The target is a carrier domain-containing protein from Actinomycetes, possibly a single domain of it.

Target sequence: MSAPVASAAAVTVADRVRVALRLQFGALVDPVGADDLLSDALGDRYDSLAALECVCRIESTFGIEVDFVEHDIRHHFSTLRLIAEFVAERLEDLAVLGGATDS

Starting nanobody binder, numbered sequentially along the chain: QVQLVESGGGLVQAGGSLRLSCAASGFTVSDSYMYWYRQAPGKEREWVAAIKPRTGSTEYADSVKGRFTISRDNAKNTVYLQMNSLKPEDTAVYYCYVPGKRGYWGQGTQVTVSA

Backbone model:
């Protein structure tokens, strides 16, 4: 969901995150609500290795780089909503100042 | 040991109703995410409905929203799927699933909806 005034865009970051996780987990991610803990909703399929694979998949899908030193990945990748918010922030960071060189 | 046993499937005409049951043993259904999935011949297994452990809140796939209702009876340790306004595309084997410590699938119950 964008800022309070802006209406929803055609395909949100949240929608794209769900599609990306569906590539990893298939139909098992379909029942997962935005605020469900992935470790609870997916059970042992969302172990530490699966979470790392999820990070890699999100990096590839969105063209971002996740900095494990700067960010608490366990927190940011604990729910679909938090992943989407993390991704949206990273995309804003990439876009903000490409403007100085990107006409 | 965790076991899930589905029942209540059968042959029904389009527009009809069926109620599926998933009897659980080895765990308490109200403490777990409980899911219904279905699989039609030649297709991938798809999610149908979910009921959450703490709130008991429910979610549905768009294809069944408004027609299907998931519920649970804690005294019987059983989850139900009430299926109304059935369509031929609802024809599938229906599975109950619990993710817990190990994911467990029931054996499935066949639902066939004739035109």
């Amino acid at each position: 969901m964008s800022a309070p005034v802006a209406s929803a865009a055609a395909v949100t970051v949240a929608d794209r995150v769900r599609v990306a996780l569906r590539l990893q987990f298939g139909a098992l991610v379909d029942p997962v609500g935005a605020d469900d803990l992935l470790s609870d909703a997916l059970g042992d399929r969302y172990d530490s290795l699966a979470a790392l694979e999820c990070v890699c998949r999100i990096e590839s899908t969105f063209g971002i780089e996740v900095d494990f030193v700067e960010h608490d990945i366990r927190h940011h990748f604990s729910t679909l909503r938090l992943i989407a918010e993390f991704v949206a922030e990273r995309l804003e960071d990439l876009a903000v100042l490409g403007g100085a060189t990107d006409s | 040991q965790v076991q899930l046993v589905e029942s209540g499937g059968g042959l029904v005409q389009a527009g009809g109703s069926l109620r599926l049951s998933c009897a659980a043993s080895g765990f308490t259904v109200s403490d777990s995410y409980m899911y219904w999935y279905r699989q039609a011949p030649g297709k991938e297994r798809e999610w149908v409905a979910a009921i959450k452990p703490r709130t008991g809140s429910t979610e549905y796939a768009d294809s069944v929203k408004g027609r299907f209702t998931i519920s649970r009876d804690n005294a019987k340790n059983t989850v139900y799927l009430q299926m109304n306004s059935l369509k031929p595309e609802d024809t599938a084997v229906y599975y109950c699933y619990v993710p817990g410590k190990r994911g467990y699938w029931g054996q499935g119950t066949q639902v066939t909806v004739s035109a």

All structures and binding effects described here were predicted by computation, and none was measured.

The first mutant changed the binder's tyrosine 33 to leucine, and the predicted consequence was weaker binding. Tyr33, in CDR1, had hydrogen-bonded to the target's Asp36 and packed against Asp36, Asp40 and Ala41. Leucine has neither a hydroxyl nor a flat ring, and the mutant could not be placed on the target with confidence. The starting design remained the reference.

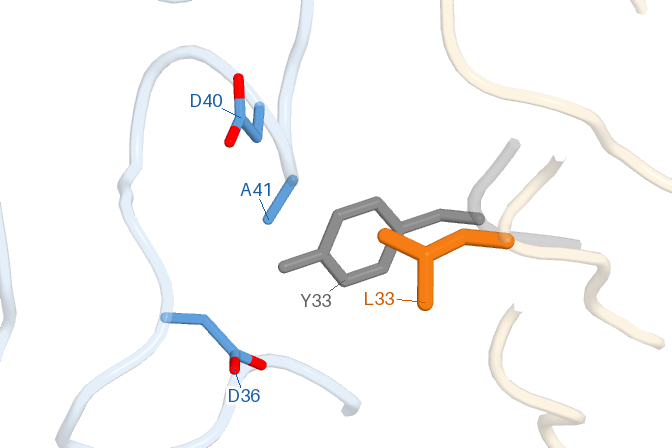
Tyrosine 33 to leucine beside the target's Asp36, Asp40 and Ala41, with the old side chain gray, the new one orange and target residues blue. Only one of the repeated predictions is pictured each time, with dashes for its possible hydrogen bonds; the text follows the consensus of the predictions, so the two can differ.

Judged against the reference, a mutant with arginine 102 changed to tyrosine had a firmer predicted hold. Arg102, in CDR3, had only grazed the target's Asp44, and Tyr102 made no lasting contact, so the contacts did not explain the gain. This mutant became the reference.

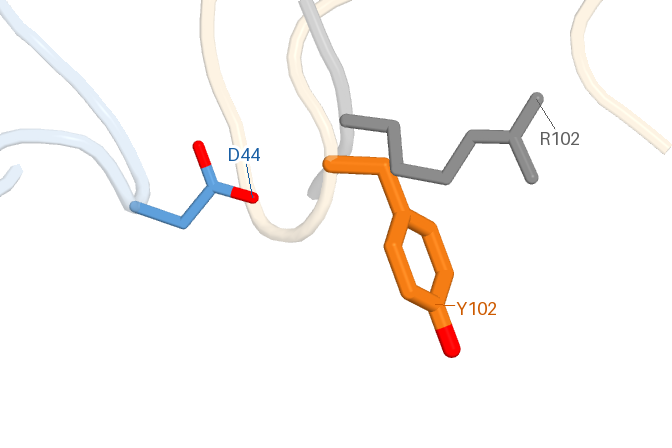
Arginine 102 to tyrosine, with the target's Asp44.

Changing glycine 100 to isoleucine, also in CDR3, would probably improve binding greatly. Gly100 had formed a backbone-to-backbone hydrogen bond with the target's Asp44. Ile100 had no steady contact of its own, but the binder's Lys101 took over that bond, while Tyr102 now packed against Asp44 and made a backbone hydrogen bond to the target's Arg45. Replacing flexible glycine with a branched residue may have settled the loop into a shape that presented its neighbors better. The edit was carried forward.

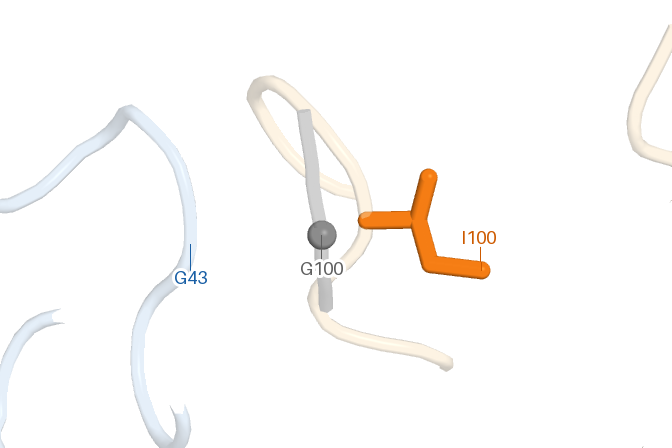
Glycine 100 to isoleucine, with the target's Gly43.

For tyrosine 33 to methionine together with tyrosine 102 to arginine, predicted affinity fell far below the reference. Met33 still touched the target's Asp36 and Ala41, but the hydrogen bond and the packing on Asp40 were gone. Arg102 kept the backbone bond and packing with the target's Arg45, lost the packing on Asp44, and brought like charges together. Either edit could have been costly, and the pair was discarded.

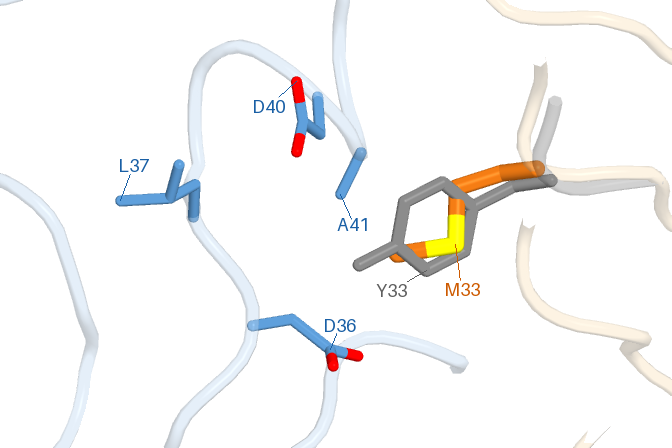
Tyrosine 33 to methionine, with the target's Asp36, Leu37, Asp40 and Ala41.

Following lysine 52 to arginine, combined with tyrosine 102 to arginine, predicted binding was enhanced. In CDR2, Arg52 preserved the salt bridge that lysine had made with the target's Asp36, and its guanidinium group may have suited the carboxylate better. Arg102 again lay against the target's Arg45 despite their shared charge. Neither edit could be credited alone, although the result pointed to Met33 as the likelier liability in the preceding mutant. Both edits entered the reference.

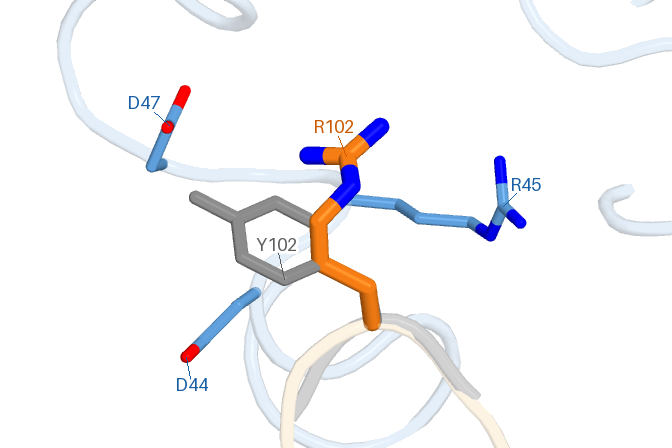
Tyrosine 102 to arginine, with the target's Asp44, Arg45 and Asp47.

Changing arginine 102 to glycine had the predicted consequence of much weaker binding. The backbone bond to the target's Arg45 survived and the charge repulsion disappeared, but the side-chain packing was lost, as was the bond from the binder's Lys101 to the target's Asp44. A new salt bridge from the binder's Glu44 to the target's Arg22 and a hydrogen bond from the binder's Tyr97 to Arg45 did not compensate. A substantial side chain here seemed to help hold the loop in place, and Arg102 stayed.

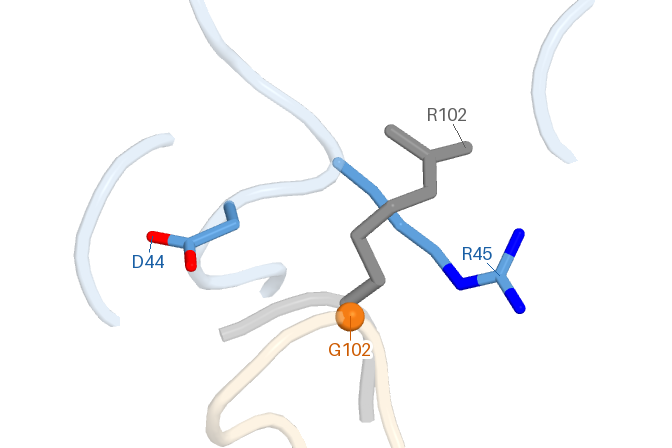
Arginine 102 to glycine, with the target's Asp44 and Arg45.

Compared with the reference, the mutant carrying tyrosine 97 to methionine and proline 99 to valine had a far looser predicted hold. These CDR3 residues had covered nonpolar side chains on the target, Tyr97 resting on Leu28 and Pro99 on Ala41 and Leu42. Both replacements were hydrophobic, yet no reliable complex emerged, which suggested that shape mattered as well. The loss could not be apportioned between the edits, and neither was kept.

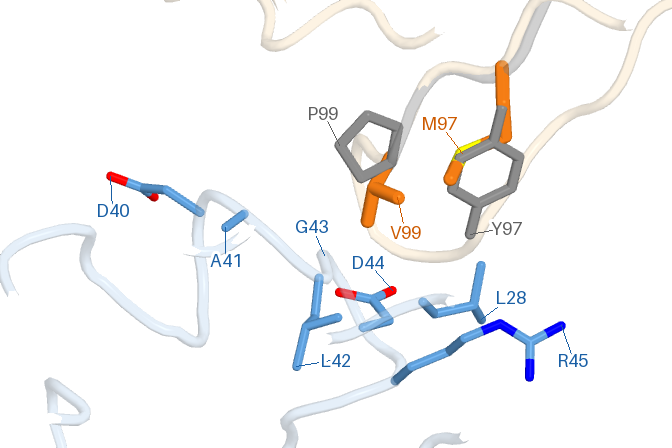
Tyrosine 97 to methionine and proline 99 to valine, laid onto the reference pose near the target's Leu28, Ala41 and Leu42.

An edit of tyrosine 33 to histidine would probably leave binding about the same. His33 gave up the hydrogen bond to the target's Asp36 but still packed against Asp36, Asp40 and Ala41, and the binder's Tyr37 gained contact with the target's Pro31. A flat ring thus appeared more important than the hydroxyl. The reference was unchanged.

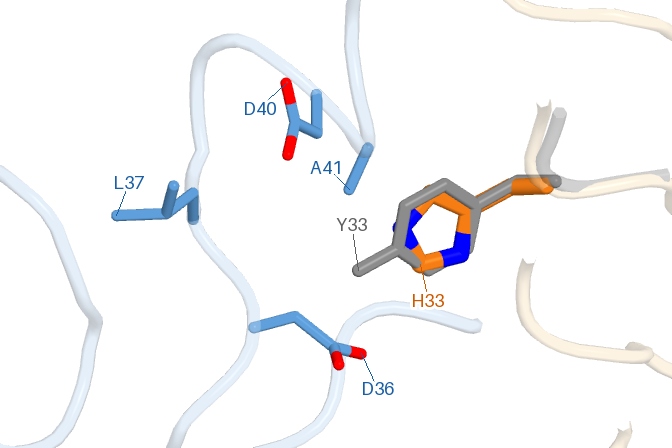
Tyrosine 33 to histidine, with the target's Asp36, Leu37, Asp40 and Ala41.

With tyrosine 33 to arginine and tyrosine 35 to threonine, predicted affinity declined steeply. Arg33 formed a salt bridge with the target's Asp36, hydrogen-bonded to the backbone of Pro31 and touched Ala41, but no longer packed on Asp40, which gained a salt bridge with the binder's Arg54. Thr35 kept contact with Pro31 but lost the hydrogen bond that Tyr35 had made to the backbone of Ala41. The added charge pairs apparently could not make up for losing both tyrosines, and the edits were dropped.

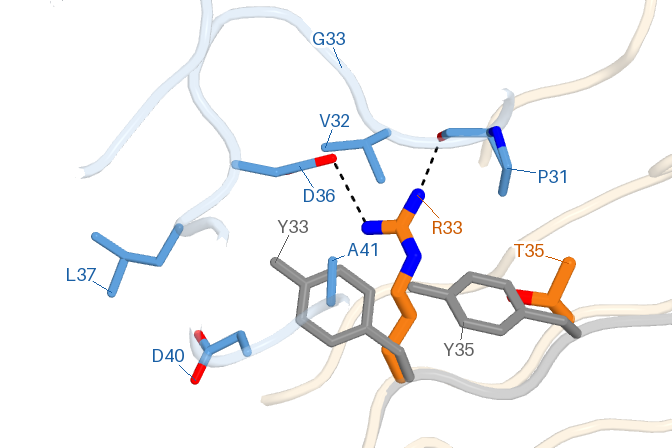
Tyrosine 33 to arginine and tyrosine 35 to threonine, with target residues including Pro31, Asp36, Asp40 and Ala41.

After lysine 101 was changed to asparagine, predicted binding was essentially unaltered. Asn101 made the same backbone-to-backbone hydrogen bond with the target's Asp44. Since this contact used only the main chain, the positive charge was probably dispensable. The reference retained Lys101.

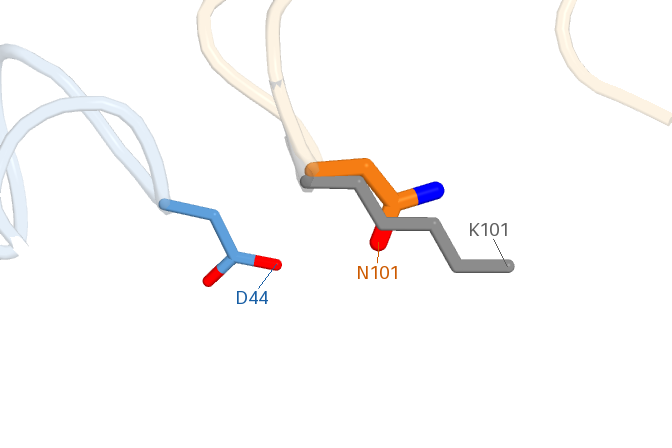
Lysine 101 to asparagine, with the target's Asp44.

The edit of proline 99 to leucine resulted in greatly weakened predicted binding. Pro99 had fitted against the target's Ala41 and Leu42, whereas the mutant had no dependable binding position. Leucine is larger and leaves the backbone freer, so crowding or a change in loop shape could have been responsible. Proline was kept.

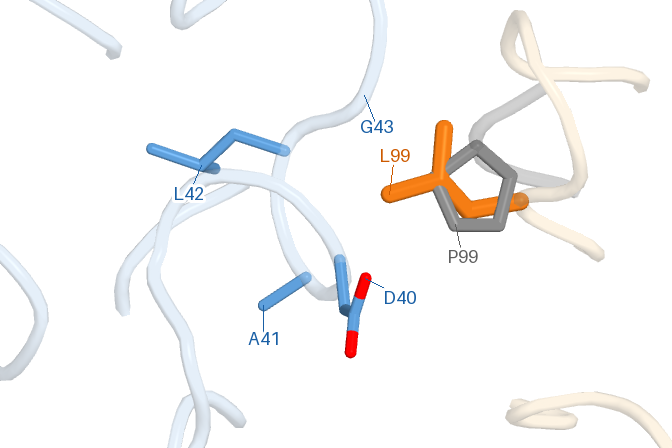
Proline 99 to leucine, with the target's Asp40, Ala41, Leu42 and Gly43.

Set against the reference, the tyrosine 33 to serine mutant had a much looser predicted grip. Ser33 made no persistent contact with the target, and the binder's Tyr35 also lost its hydrogen bond to the backbone of the target's Ala41. A hydroxyl on so short a side chain presumably could not span the gap, and the ring may also have supported its neighbor. The edit was set aside.

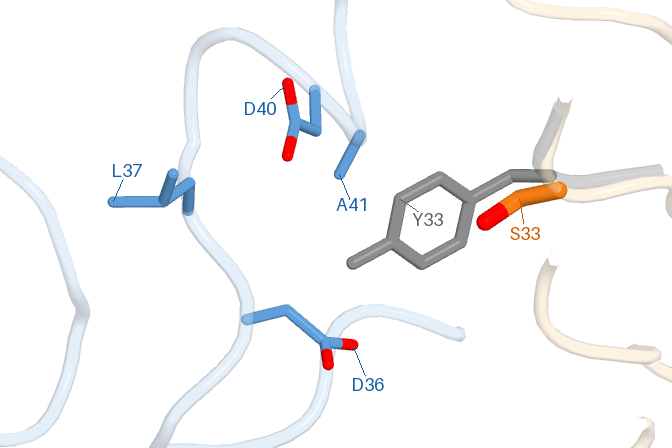
Tyrosine 33 to serine, with the target's Asp36, Leu37, Asp40 and Ala41.

Changing tyrosine 33 to threonine and tyrosine 35 to phenylalanine would probably compromise binding severely. No trustworthy pose was found. Threonine removed the ring that had covered the target's Asp36, Asp40 and Ala41, while phenylalanine lacked the hydroxyl for bonding to the backbone of Ala41. Given the serine result, the edit at 33 might have sufficed, so the value of the Tyr35 hydroxyl remained uncertain. Neither edit was adopted.

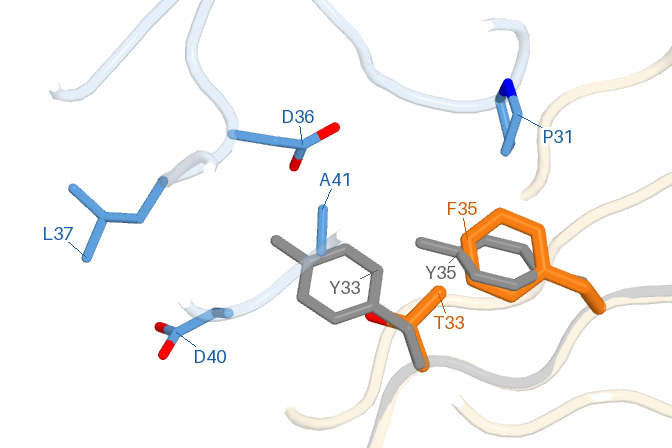
Tyrosine 33 to threonine and tyrosine 35 to phenylalanine, laid onto the reference pose near the target's Pro31, Asp36, Asp40 and Ala41.

For proline 99 to tyrosine, the affinity prediction was a large decline from the reference. The compact contact with the target's Ala41 and Leu42 gave way to an uncertain complex. As with leucine, the site probably could not accommodate extra bulk, the loss of proline's backbone constraint, or both. Pro99 remained.

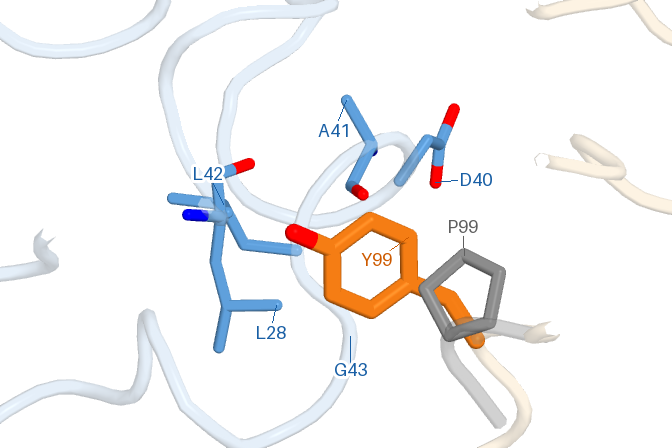
Proline 99 to tyrosine, laid onto the reference pose near the target's Leu28, Ala41 and Leu42.

Following tyrosine 33 to lysine and arginine 52 to tyrosine, predicted binding was sharply reduced. Both original residues had engaged the target's Asp36, one by hydrogen bonding and packing, the other by a salt bridge. The mutant still offered a ring and a positive charge, but in exchanged places, and could not be positioned reliably. Their arrangement seemed to matter, though the edits were not separated. Both were discarded.

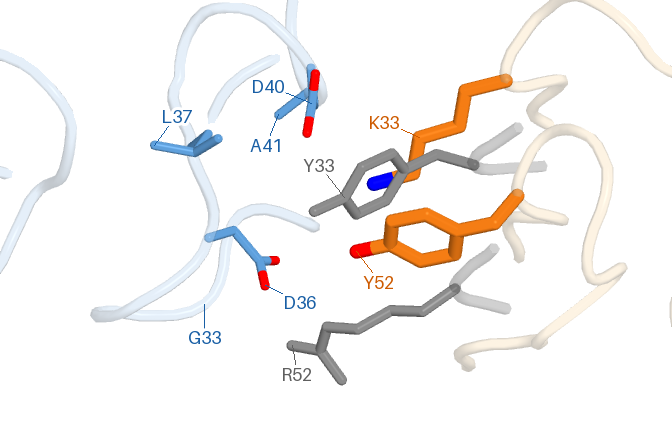
Tyrosine 33 to lysine and arginine 52 to tyrosine, with target residues including Asp36, Asp40 and Ala41.

Pairing proline 99 to isoleucine with arginine 102 to histidine led to far weaker predicted binding. Pro99 had packed on the target's Ala41 and Leu42, and Arg102 on Arg45, but the mutant yielded no convincing complex. The earlier replacements of proline made Ile99 the stronger suspect and left the effect of His102 unknown. The reference stood.

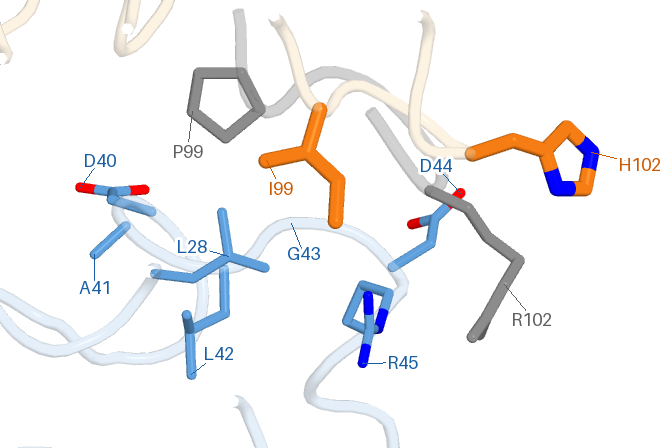
Proline 99 to isoleucine and arginine 102 to histidine, with target residues including Ala41, Leu42, Asp44 and Arg45.

Relative to the reference, the tyrosine 33 to phenylalanine mutant had a predicted hold that was neither firmer nor looser. Phe33 retained the packing on the target's Asp36, Asp40 and Ala41 without the hydrogen bond. Removing only the hydroxyl gave the clearest evidence that the ring supplied most of this residue's contribution. Tyr33 stayed in the reference.

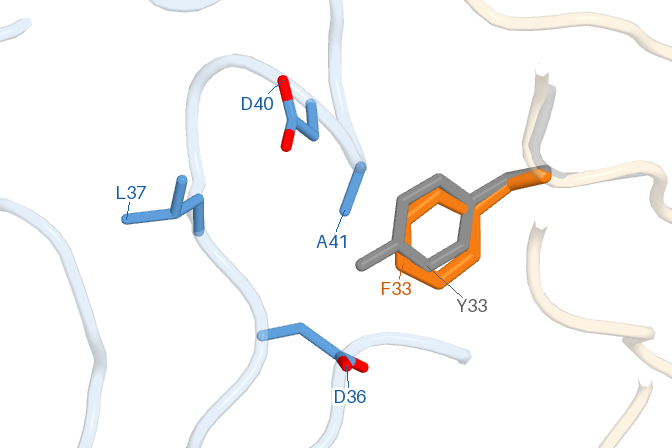
Tyrosine 33 to phenylalanine, with the target's Asp36, Leu37, Asp40 and Ala41.

An edit of tyrosine 33 to glutamate would probably impair binding greatly. The mutant had no well-defined placement on the target. Glutamate removed the ring and introduced a negative charge where it would face the target's Asp36 and Asp40, so repulsion likely compounded the lost packing. It was not carried forward.

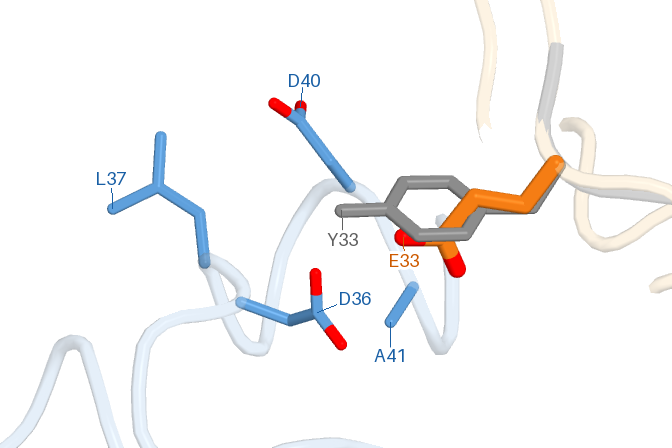
Tyrosine 33 to glutamate, laid onto the reference pose near the target's Asp36, Leu37, Asp40 and Ala41.

The best design overall differed from the start by lysine 52 to arginine and glycine 100 to isoleucine, position 102 having returned to arginine. Its interface was modelled with confidence, and its predicted binding was far better than that of the starting design.

Final sequence: QVQLVESGGGLVQAGGSLRLSCAASGFTVSDSYMYWYRQAPGKEREWVAAIRPRTGSTEYADSVKGRFTISRDNAKNTVYLQMNSLKPEDTAVYYCYVPIKRGYWGQGTQVTVSA

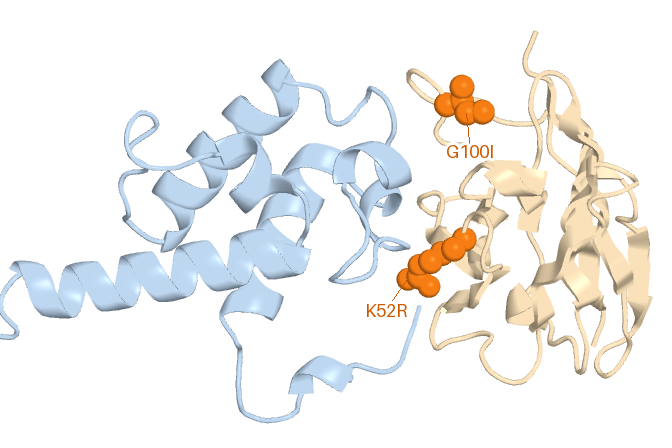
The final complex, with the target pale blue, the binder pale orange and the side chains that differ from the start as orange spheres.

Against this target, the predictions favored a flat aromatic ring at binder position 33, whether tyrosine, phenylalanine or histidine, lying over the target's Asp36, Asp40 and Ala41. Beside it, the favored design had Arg52 paired with Asp36, and Tyr35 packed on Pro31 and bonded to the backbone of Ala41, although neither position was edited alone. The binder's Tyr97 and its framework residues Tyr37, Trp47 and Trp105 together covered the target's Ala27, Leu28, Asp30 and Pro31; the framework contacts were never tested by an edit.

In CDR3, the predictions favored proline at 99 against the target's Ala41 and Leu42, and isoleucine over glycine at 100, apparently to position the backbone of residues 101 and 102 against the target's Asp44 and Arg45. Position 101 accepted lysine or asparagine, while 102 was served by a large side chain, arginine or tyrosine. They disfavored small, aliphatic or acidic residues at 33, every replacement tried for Pro99, glycine at 102, and trading the CDR1 tyrosines for extra salt bridges.